Engineer: An arginine on the N-terminal helix of ribosome-binding factor A, from Spirochaetota, sits in the middle of the site this antibody Fv faces.

The target is: MNEIRLKRVESLIRDKVSSLIMMGEVKDPRVDSTITLTRVKAAGDLASARVWVSSFGGEEATQRAVKGLNNAAGFIQSRLGKEIHMRNTPKLYFSADNSIREGLMVNQLIDEVVSSTSHEDDGVN

The starting Fv is: VH: QVQLVQSGAEVKKPGASVKVSCKGSGYTFTDHYMHWVRQAPGQRLEWIGEIGPSNRKTKYNQKFKGRVTLTVDISASTAYMELSSLRSEDTAVYYCAREYYYPFFLLIDIWGQGTLVTVSS VL: DVVMTQSPLSLPVTPGEPASISCRSSQSLLDIDGYNSLNWYLQKPGQSPQLLIYGASYRASGVPDRFSGSGSGTDFTLKISRVEAEDVGVYYCMQNTQYPFTFGQGTKVEIK

Structure prediction before any mutation:
């Protein structure tokens, strides 16, 4: 698949899956509205896609959400196939977002850094 | 009915900035990338850049990257293009255009009516 | 940048007659899946562009079947089987295979 088109599919997956979660359509009790999908990476043939997850409820809530989302992955895949016009609907694999570990190392340094005008930190890469 | 409606014509002096708005209706705004394209008098169409409304990711034509900023207001279903440090050669009609995803293709299928920006002293 | 080159740049036509427009790209527009990201637009006088053809040969919704596209790789053709008065305007090819997206110079079609 062309790289530009692949990025479009990834964006659509993120949006449609987020909508399913926010509307309460994923019925696993470990999945609730505290969940944010932070990144999607799809294989070039659309056989699979990995979806990274975080929760404002913290790391334990995030791990619980990942388990619930992986348990519901088949349902989510089926709904995705009906909402996005795709040749193949990818199998979904949910993972916890690792940005907390990277941000923690930066934040430890920030505790010691002189307070200057705050600058926007683009934590999403 | 899918529609893109742009803000009105603008007259600017060299060195100023202009911000053109583009309101989408009749479709789910966050499902579709928005493109910006301009056409100087008697010239070909020129792609300026794109923005993903939900992820806020942008890609700019290198010709404009230092001077153009694309943004969105999702609650208003509106995209914006801001062009700074205007020059007389920036005089053009500026279009927003919706991208529609179709398997194997990206269609730029619906265009706004265009906004004339005139840069003169 | 991918350079898109159209010919002719001016095409006077008689209503009811066919018209043909060529577009060449400086790089192949054929992707790994065998599709070409080559699009055709019509800009009627005083109007914004409208999509006619995508993927070299597929008509956009609502486009009459007198419009057809063909070609692959670097050489593409738009044909109008019977030109009507409403078909006047400037025709552009455009590639969206890679950034930046680029347009041809345009072909002005007018009734003689």
């Amino acid at each position: 698949m062309n790289e530009i088109r692949l990025k479009r599919v990834e964006s659509l997956i993120r949006d449609k899956v987020s909508s399913l979660i926010m509307m309460g359509e994923v019925k696993d009790p470990r999945v609730d509205s505290t969940i944010t999908l932070t990144r999607v990476k799809a294989a070039g043939d659309l056989a699979s896609a990995r979806v990274w997850v975080s929760s404002f409820g913290g790391e334990e809530a995030t791990q619980r959400a990942v388990k619930g989302l992986n348990n519901a992955a088949g349902f989510i895949q089926s709904r995705l196939g009906k909402e996005i016009h795709m040749r193949n609907t990818p199998k979904l694999y949910f993972s916890a977002d690792n940005s907390i570990r990277e941000g923690l190392m930066v934040n430890q340094l920030i505790d010691e850094v002189v307070s200057s005008t705050s600058h926007e930190d683009d934590g999403v890469n | 009915q899918v529609q893109l409606v742009q803000s009105g014509a603008e007259v600017k002096k060299p060195g100023a900035s202009v911000k053109v708005s583009c309101k989408g209706s009749g479709y789910t705004f966050t499902d579709h990338y928005m493109h910006w394209v301009r056409q100087a008098p008697g010239q070909r169409l020129e792609w300026i850049g794109e923005i993903g409304p939900s992820n806020r990711k942008t890609k700019y034509n290198q010709k404009f990257k230092g001077r153009v900023t694309l943004t969105v207001d999702i609650s208003a279903s509106t995209a914006y293009m801001e062009l700074s440090s205007l020059r007389s050669e920036d005089t053009a009609v500026y279009y927003c255009a919706r991208e529609y995803y179709y398997p194997f293709f990206l269609l730029i299928d619906i265009w706004g009516q265009g906004t004339l920006v005139t840069v003169s002293s | 940048d991918v350079v898109m080159t159209q010919s002719p740049l001016s095409l006077p036509v008689t209503p009811g007659e066919p018209a043909s427009i060529s577009c060449r790209s400086s790089q192949s527009l054929l992707d790994i899946d065998g599709y070409n990201s080559l699009n055709w637009y019509l800009q009627k006088p005083g109007q914004s562009p409208q999509l006619l053809i995508y993927g070299a040969s597929y008509r956009a919704s609502g486009v009459p079947d007198r419009f057809s596209g063909s070609g692959s790789g670097t050489d593409f053709t738009l044909k109008i089987s019977r030109v009507e008065a409403e078909d006047v305007g400037v025709y552009y090819c455009m590639q969206n295979t890679q950034y930046p997206f680029t347009f041809g110079q345009g072909t002005k079609v007018e009734i003689k």

Analyst: That is Arg8. Every structure and binding change here is computed, not measured. Antibody residues carry HC or LC, for heavy or light chain, and unlabelled residues are the target's. Numbering is sequential along each chain, and the parent is the best design so far.

Engineer: HC Glu50, in CDR-H2, forms a salt bridge with Arg8. Does HC Glu50 to Trp improve complementarity?

Analyst: No, predicted binding worsens sharply, with no reliable pose. A bulky, neutral ring probably cannot replace that charge pairing.

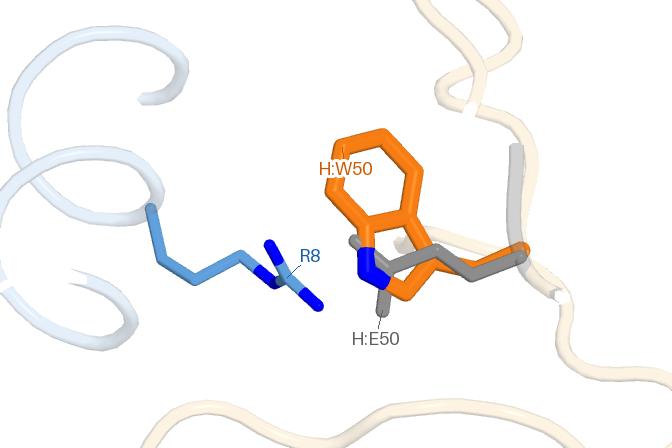
HC Glu50 to Trp on the parent's pose beside Arg8, with the old side chain gray, the new orange and target residues blue. Here and below, any dashes link polar atoms that lie close in one sampled model; the discussion ignores those that don't recur across predictions.

Engineer: HC Ser54 hydrogen-bonds to Asp15. Is HC Ser54 to Arg predicted to bind better?

Analyst: No, predicted far worse, and its placement is uncertain. Arginine could pair with aspartate, so the contacts leave this unexplained.

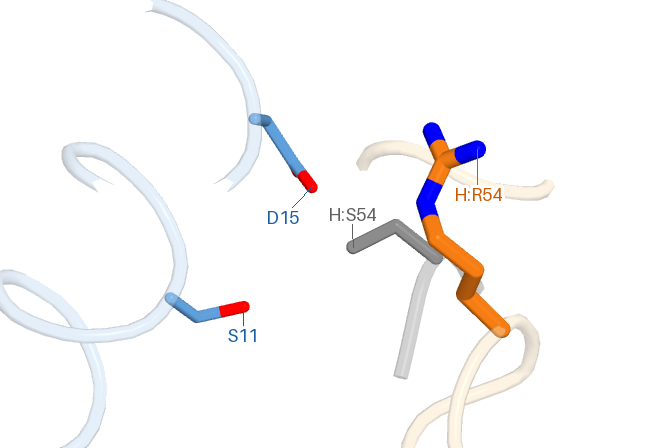
HC Ser54 to Arg, with Ser11 and Asp15.

Engineer: Take HC Tyr33 to His, HC Pro103 to Gly, HC Leu106 to Ile and LC Asp31 to Glu. The tyrosine touches Arg8, the proline His85 and Met86, and the leucine Ile4, Arg5 and Arg8, while the aspartate pairs with Arg5. Gain, loss or neutral?

Analyst: A predicted loss. No dependable pose emerges, and no single mutation can be blamed.

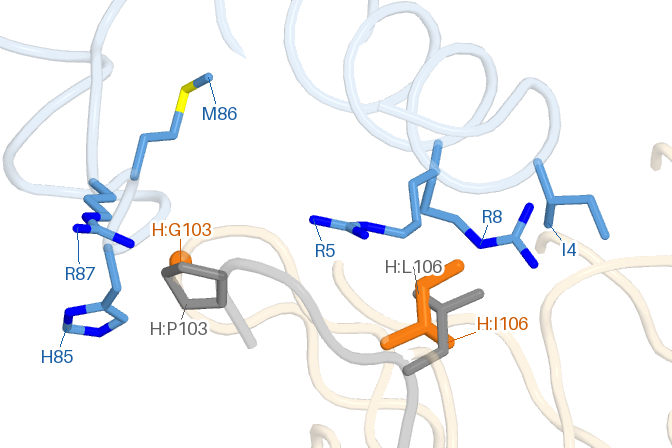
HC Leu106 to Ile and HC Pro103 to Gly, with Ile4, Arg5, Arg8, His85 and Met86.

Engineer: LC Asp33, in CDR-L1, hydrogen-bonds to Met1's backbone. Does LC Asp33 to Phe improve the fit?

Analyst: No, modelled binding is much worse, with no settled pose. Phenylalanine likely suits this polar, positive terminus poorly.

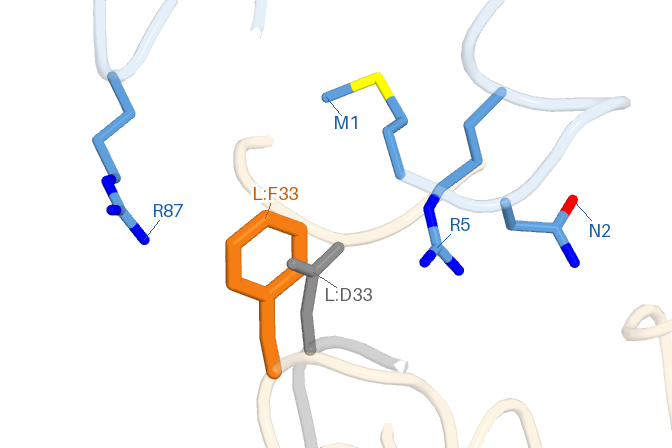
LC Asp33 to Phe on the parent's pose, with Met1, Asn2, Arg5 and Arg87.

Engineer: LC Asp31 pairs with Arg5. Is LC Asp31 to Thr the better binder?

Analyst: No, predicted far worse, without a trustworthy pose. Losing the charge probably hurts, though the earlier combination keeps it and still loses.

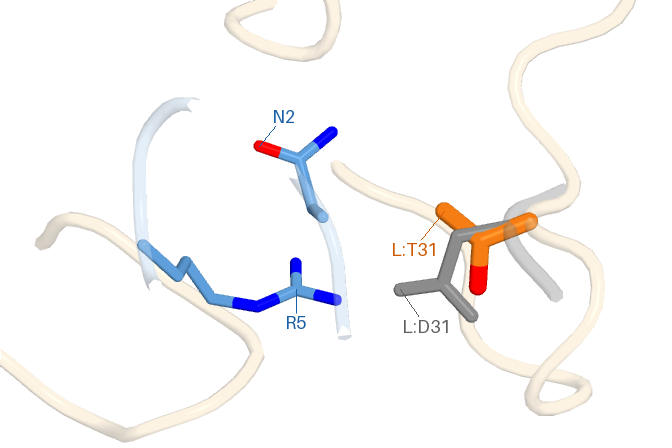
LC Asp31 to Thr on the parent's pose, with Asn2 and Arg5.

Engineer: HC Pro103, in CDR-H3, rests against His85 and Met86. How would you label HC Pro103 to Asn?

Analyst: A large predicted gain, making this the parent. The asparagine's backbone hydrogen-bonds to His85's, and it touches Arg87, while HC Tyr101 gains packing against Arg5 and Arg8. Removing proline frees the backbone and supplies an amide hydrogen, which may matter more than the new side chain.

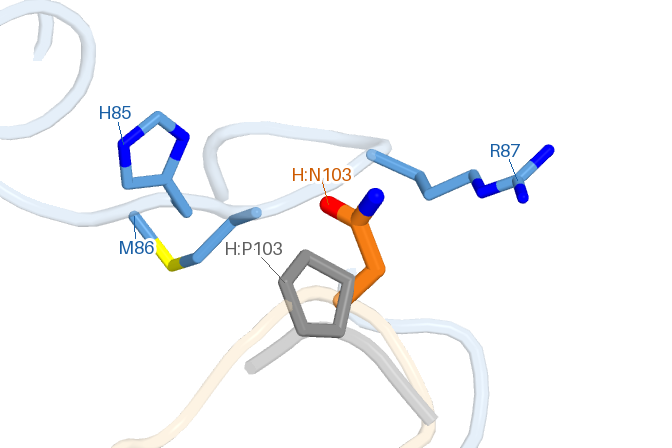
HC Pro103 to Asn, with His85, Met86 and Arg87.

Engineer: Next come HC Leu106 to Pro, LC Ile32 to Val, LC Asn96 to Asp and LC Thr97 to Asn. The leucine covers Ile4, Arg5 and Arg8, the isoleucine grazes Met1, the asparagine grazes Ile4, and the threonine's backbone bonds to Asn2. Does complementarity improve?

Analyst: No, predicted binding falls steeply, leaving no clear pose. Proline may distort CDR-H3, but its effect is not isolated.

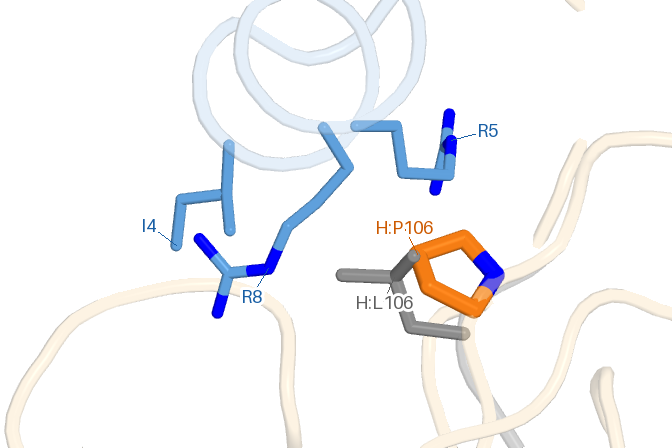
HC Leu106 to Pro on the parent's pose, with Ile4, Arg5 and Arg8.

Engineer: HC Tyr102 lies against His85, and LC Ile32 brushes Met1. Is HC Tyr102 to Phe with LC Ile32 to Asp predicted better?

Analyst: Yes, predicted better, and both carry forward. The phenylalanine keeps the His85 contact and the aspartate hydrogen-bonds to Met1's backbone, though HC Tyr101 loses its Arg8 packing. An acid plausibly suits the positive terminus, but either mutation could be responsible.

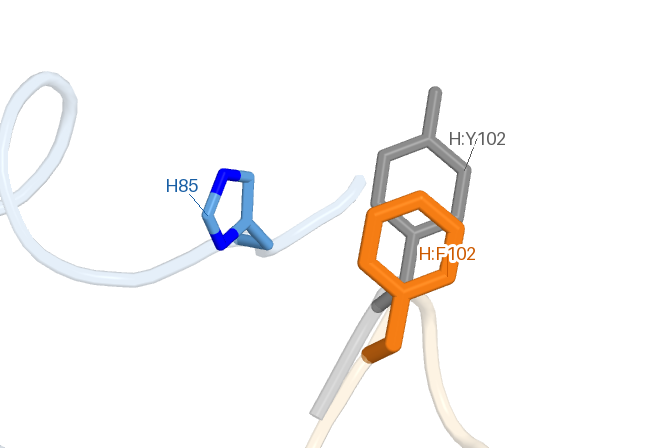
HC Tyr102 to Phe, with His85.

Engineer: Label HC Asp31 to Gln, HC Ser54 to Arg, HC Glu99 to Gln and HC Phe104 to Glu. The aspartate pairs with Lys16 near the like-charged Asp15, the serine bonds to Asp15, and the glutamate pairs with Arg8. The phenylalanine touches Met1, Leu46 and Arg87, its backbone bonding to Arg5.

Analyst: A predicted loss. HC Arg54 pairs with Asp15, HC Glu104 keeps the old contacts, and LC Asp33 switches from Met1 to Arg5. The lost salt bridges to Lys16 and Arg8 may outweigh the new ones.

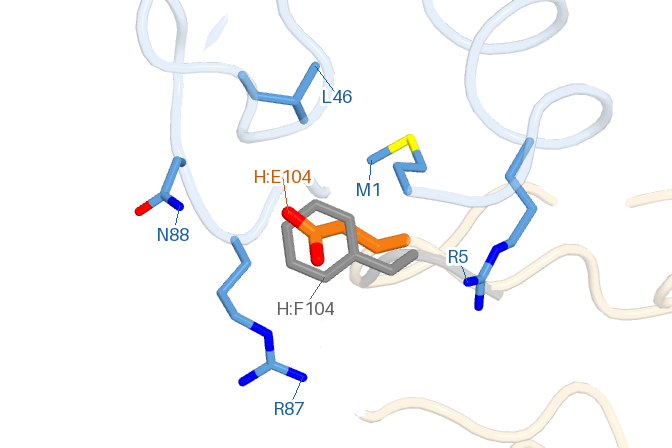
HC Phe104 to Glu, with Met1, Arg5, Leu46 and Arg87.

Engineer: Consider HC Gly52 to Lys, HC Lys57 to Glu, HC Tyr101 to Phe and HC Asn103 to Leu. The glycine has no steady contact, the lysine touches Asp121, the tyrosine meets Val9 and Leu12, and the asparagine bonds to His85's backbone. Does the fit improve?

Analyst: Yes, predicted binding improves, and this becomes the parent. The pose shifts. HC Lys52 bonds to Ser11 and pairs with Asp15, HC Phe101 covers Arg8 and Val9, HC Glu57 grazes Lys7 and Arg14, and HC Leu103 only brushes His85. HC Glu50 gains Lys7, HC Tyr33 gains Ser11 and HC Phe104 gains Val9, while HC Asp31 loses Lys16, HC Phe102 loses His85 and LC Asp33 loses Met1. A closer hold on the helix may explain it, though the mutations share the credit.

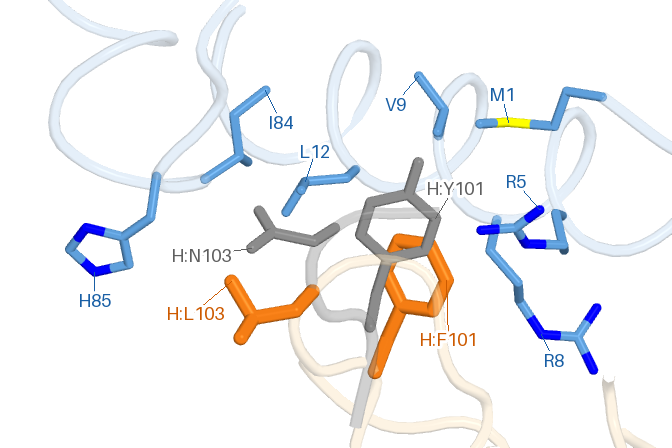
HC Tyr101 to Phe and HC Asn103 to Leu, with Arg8, Val9, Leu12 and His85.

Engineer: Now HC Lys52 to Leu, HC Glu99 to Trp, HC Phe101 to Tyr and LC Asp31 to Trp. The lysine holds Ser11 and Asp15, the glutamate Arg8, the phenylalanine Arg8 and Val9, and the aspartate Met1, Asn2 and Arg5. Is this the better binder?

Analyst: No, predicted far worse, with no credible placement. Trading paired charges for hydrophobic bulk is the likely cost.

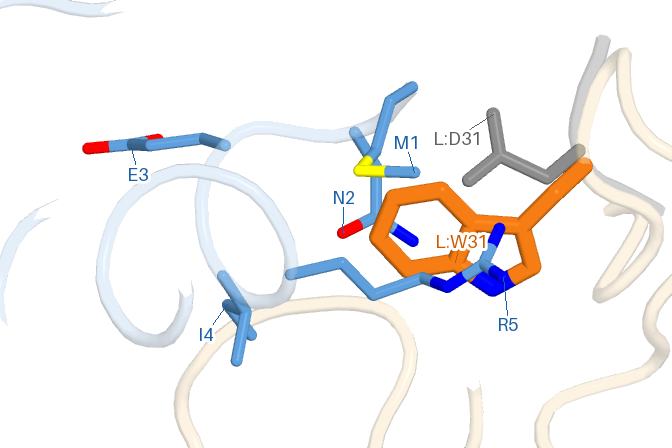
LC Asp31 to Trp on the parent's pose, with Met1, Asn2 and Arg5.

Engineer: HC Phe101 covers Arg8 and Val9, while HC Phe104 nestles among Met1, Val9, Leu46 and Met86, its backbone bonding to Arg5. Is HC Phe101 to Gln with HC Phe104 to Ile a gain, loss or neutral?

Analyst: A large predicted loss. In a shifted pose, the glutamine scarcely reaches Arg8 and the isoleucine packs only against Arg5, although LC Tyr99 picks up Glu3 and Lys7. The rings probably fill hydrophobic space that these replacements cannot.

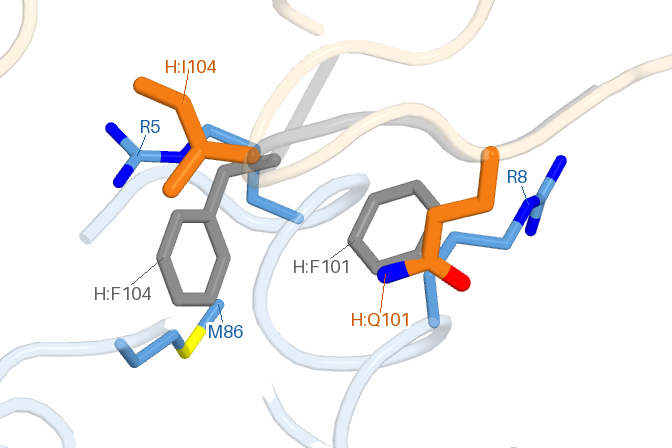
HC Phe104 to Ile and HC Phe101 to Gln, the parent overlaid on the new pose, with Arg5, Arg8 and Met86.

Engineer: HC Tyr33, in CDR-H1, leans on Arg8 and Ser11. Does HC Tyr33 to Glu improve complementarity?

Analyst: No, computed binding worsens. The glutamate pairs with Arg8, and packing appears at His85 and Arg87, but HC Glu50 loses Lys7 and HC Ser54 loses Asp15. The ring may help position its neighbours.

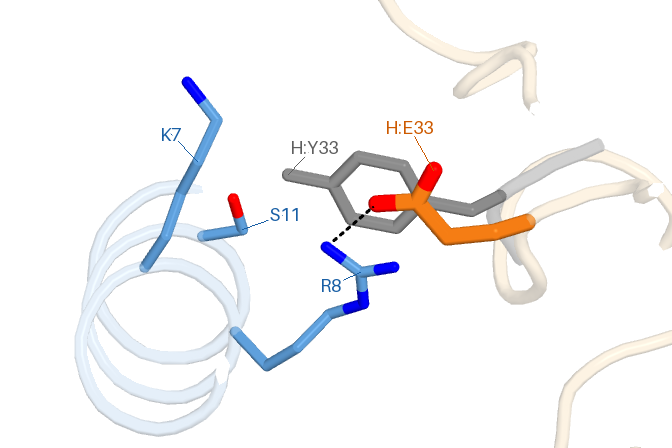
HC Tyr33 to Glu, with Lys7, Arg8 and Ser11.

Engineer: HC Phe101 meets Arg8 and Val9, and LC Thr97 skims Asn2 and Ile4. Is HC Phe101 to Leu with LC Thr97 to Ser predicted better?

Analyst: No, predicted worse. The serine keeps those light contacts, but the leucine misses Val9, and contacts elsewhere with Ser11, Ile4 and Asn2 drop away. Leucine's shorter reach is a plausible cause, though it is not isolated.

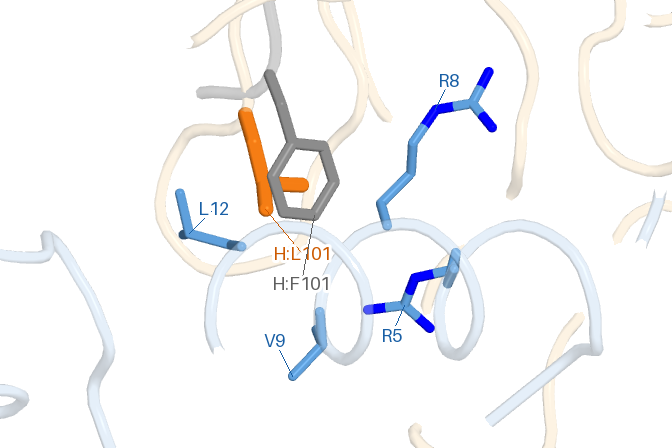
HC Phe101 to Leu, with Arg5, Arg8, Val9 and Leu12.

Engineer: HC Asn55 just reaches Arg14, and LC Thr97 skims Asn2 and Ile4. Label HC Asn55 to Gln with LC Thr97 to Glu.

Analyst: Neutral in the prediction, so the parent stays. The glutamine hydrogen-bonds to Ser11 and Asp15, and the glutamate bonds to Asn2 and pairs with Arg5. LC Asp31 loses Met1 and Asn2, however, which may offset these and other gains.

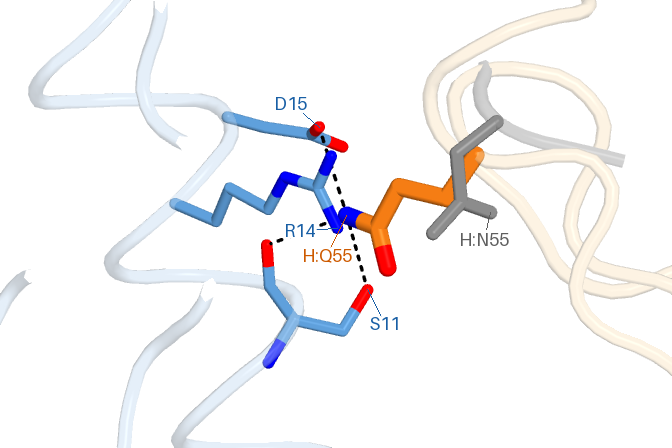
HC Asn55 to Gln, with Ser11, Arg14 and Asp15.

Engineer: Take HC Tyr33 to Asp, HC Lys52 to Ser, LC Asp33 to Gln and LC Gln98 to Leu. The tyrosine touches Arg8 and Ser11, the lysine holds Ser11 and Asp15, the aspartate pairs with Arg5, and the glutamine grazes Ile4. Does the fit improve?

Analyst: No, predicted binding worsens greatly, and the pose is unresolved. Removing ring packing and salt bridges together probably costs too much.

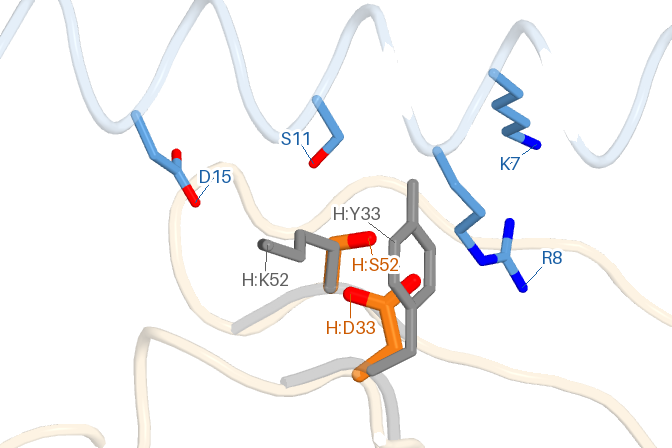
HC Tyr33 to Asp and HC Lys52 to Ser on the parent's pose, with Lys7, Arg8, Ser11 and Asp15.

Engineer: Which design is best overall?

Analyst: The one carrying HC Lys52, HC Glu57, HC Phe101, HC Phe102, HC Leu103 and LC Asp32. It has a confidently modelled interface and is predicted to bind far better than the start.

Its sequence is: VH: QVQLVQSGAEVKKPGASVKVSCKGSGYTFTDHYMHWVRQAPGQRLEWIGEIKPSNRETKYNQKFKGRVTLTVDISASTAYMELSSLRSEDTAVYYCAREYFFLFFLLIDIWGQGTLVTVSS VL: DVVMTQSPLSLPVTPGEPASISCRSSQSLLDDDGYNSLNWYLQKPGQSPQLLIYGASYRASGVPDRFSGSGSGTDFTLKISRVEAEDVGVYYCMQNTQYPFTFGQGTKVEIK

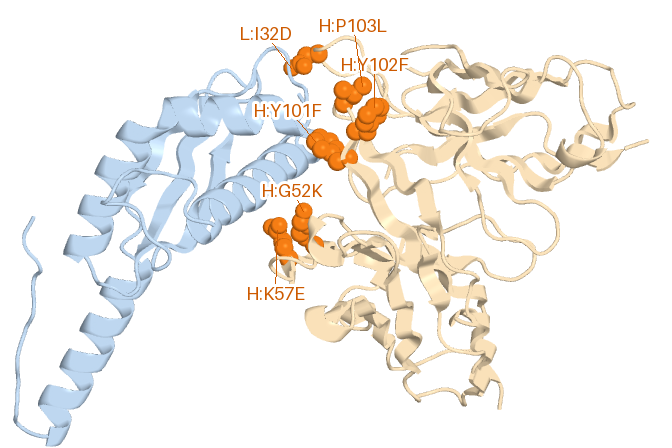
The final complex, with the target pale blue, the binder pale orange and side chains that differ from the start as orange spheres.

Engineer: What does this target want from a binder?

Analyst: The predictions favor matched charges along the helix: HC Glu50 at Lys7 and Arg8, HC Glu99 at Arg8, and the acids LC Asp31, LC Asp32 and LC Asp33 around Met1 and Arg5. Asp15 suits hydrogen-bond donors, the positive HC Lys52 and the small HC Ser54.

They also favor rings at HC Tyr33, HC Phe101 and HC Phe104, covering Arg8 and the hydrophobic patch around Val9, with HC Leu106 against Ile4. Much of this rests on combined mutations, and the clearest single gain comes from replacing HC Pro103. Avoid proline there, bulky neutral residues in place of paired acids, and trading a well-packed ring for an extra salt bridge, since added contacts need not improve predicted binding when their neighbours lose theirs.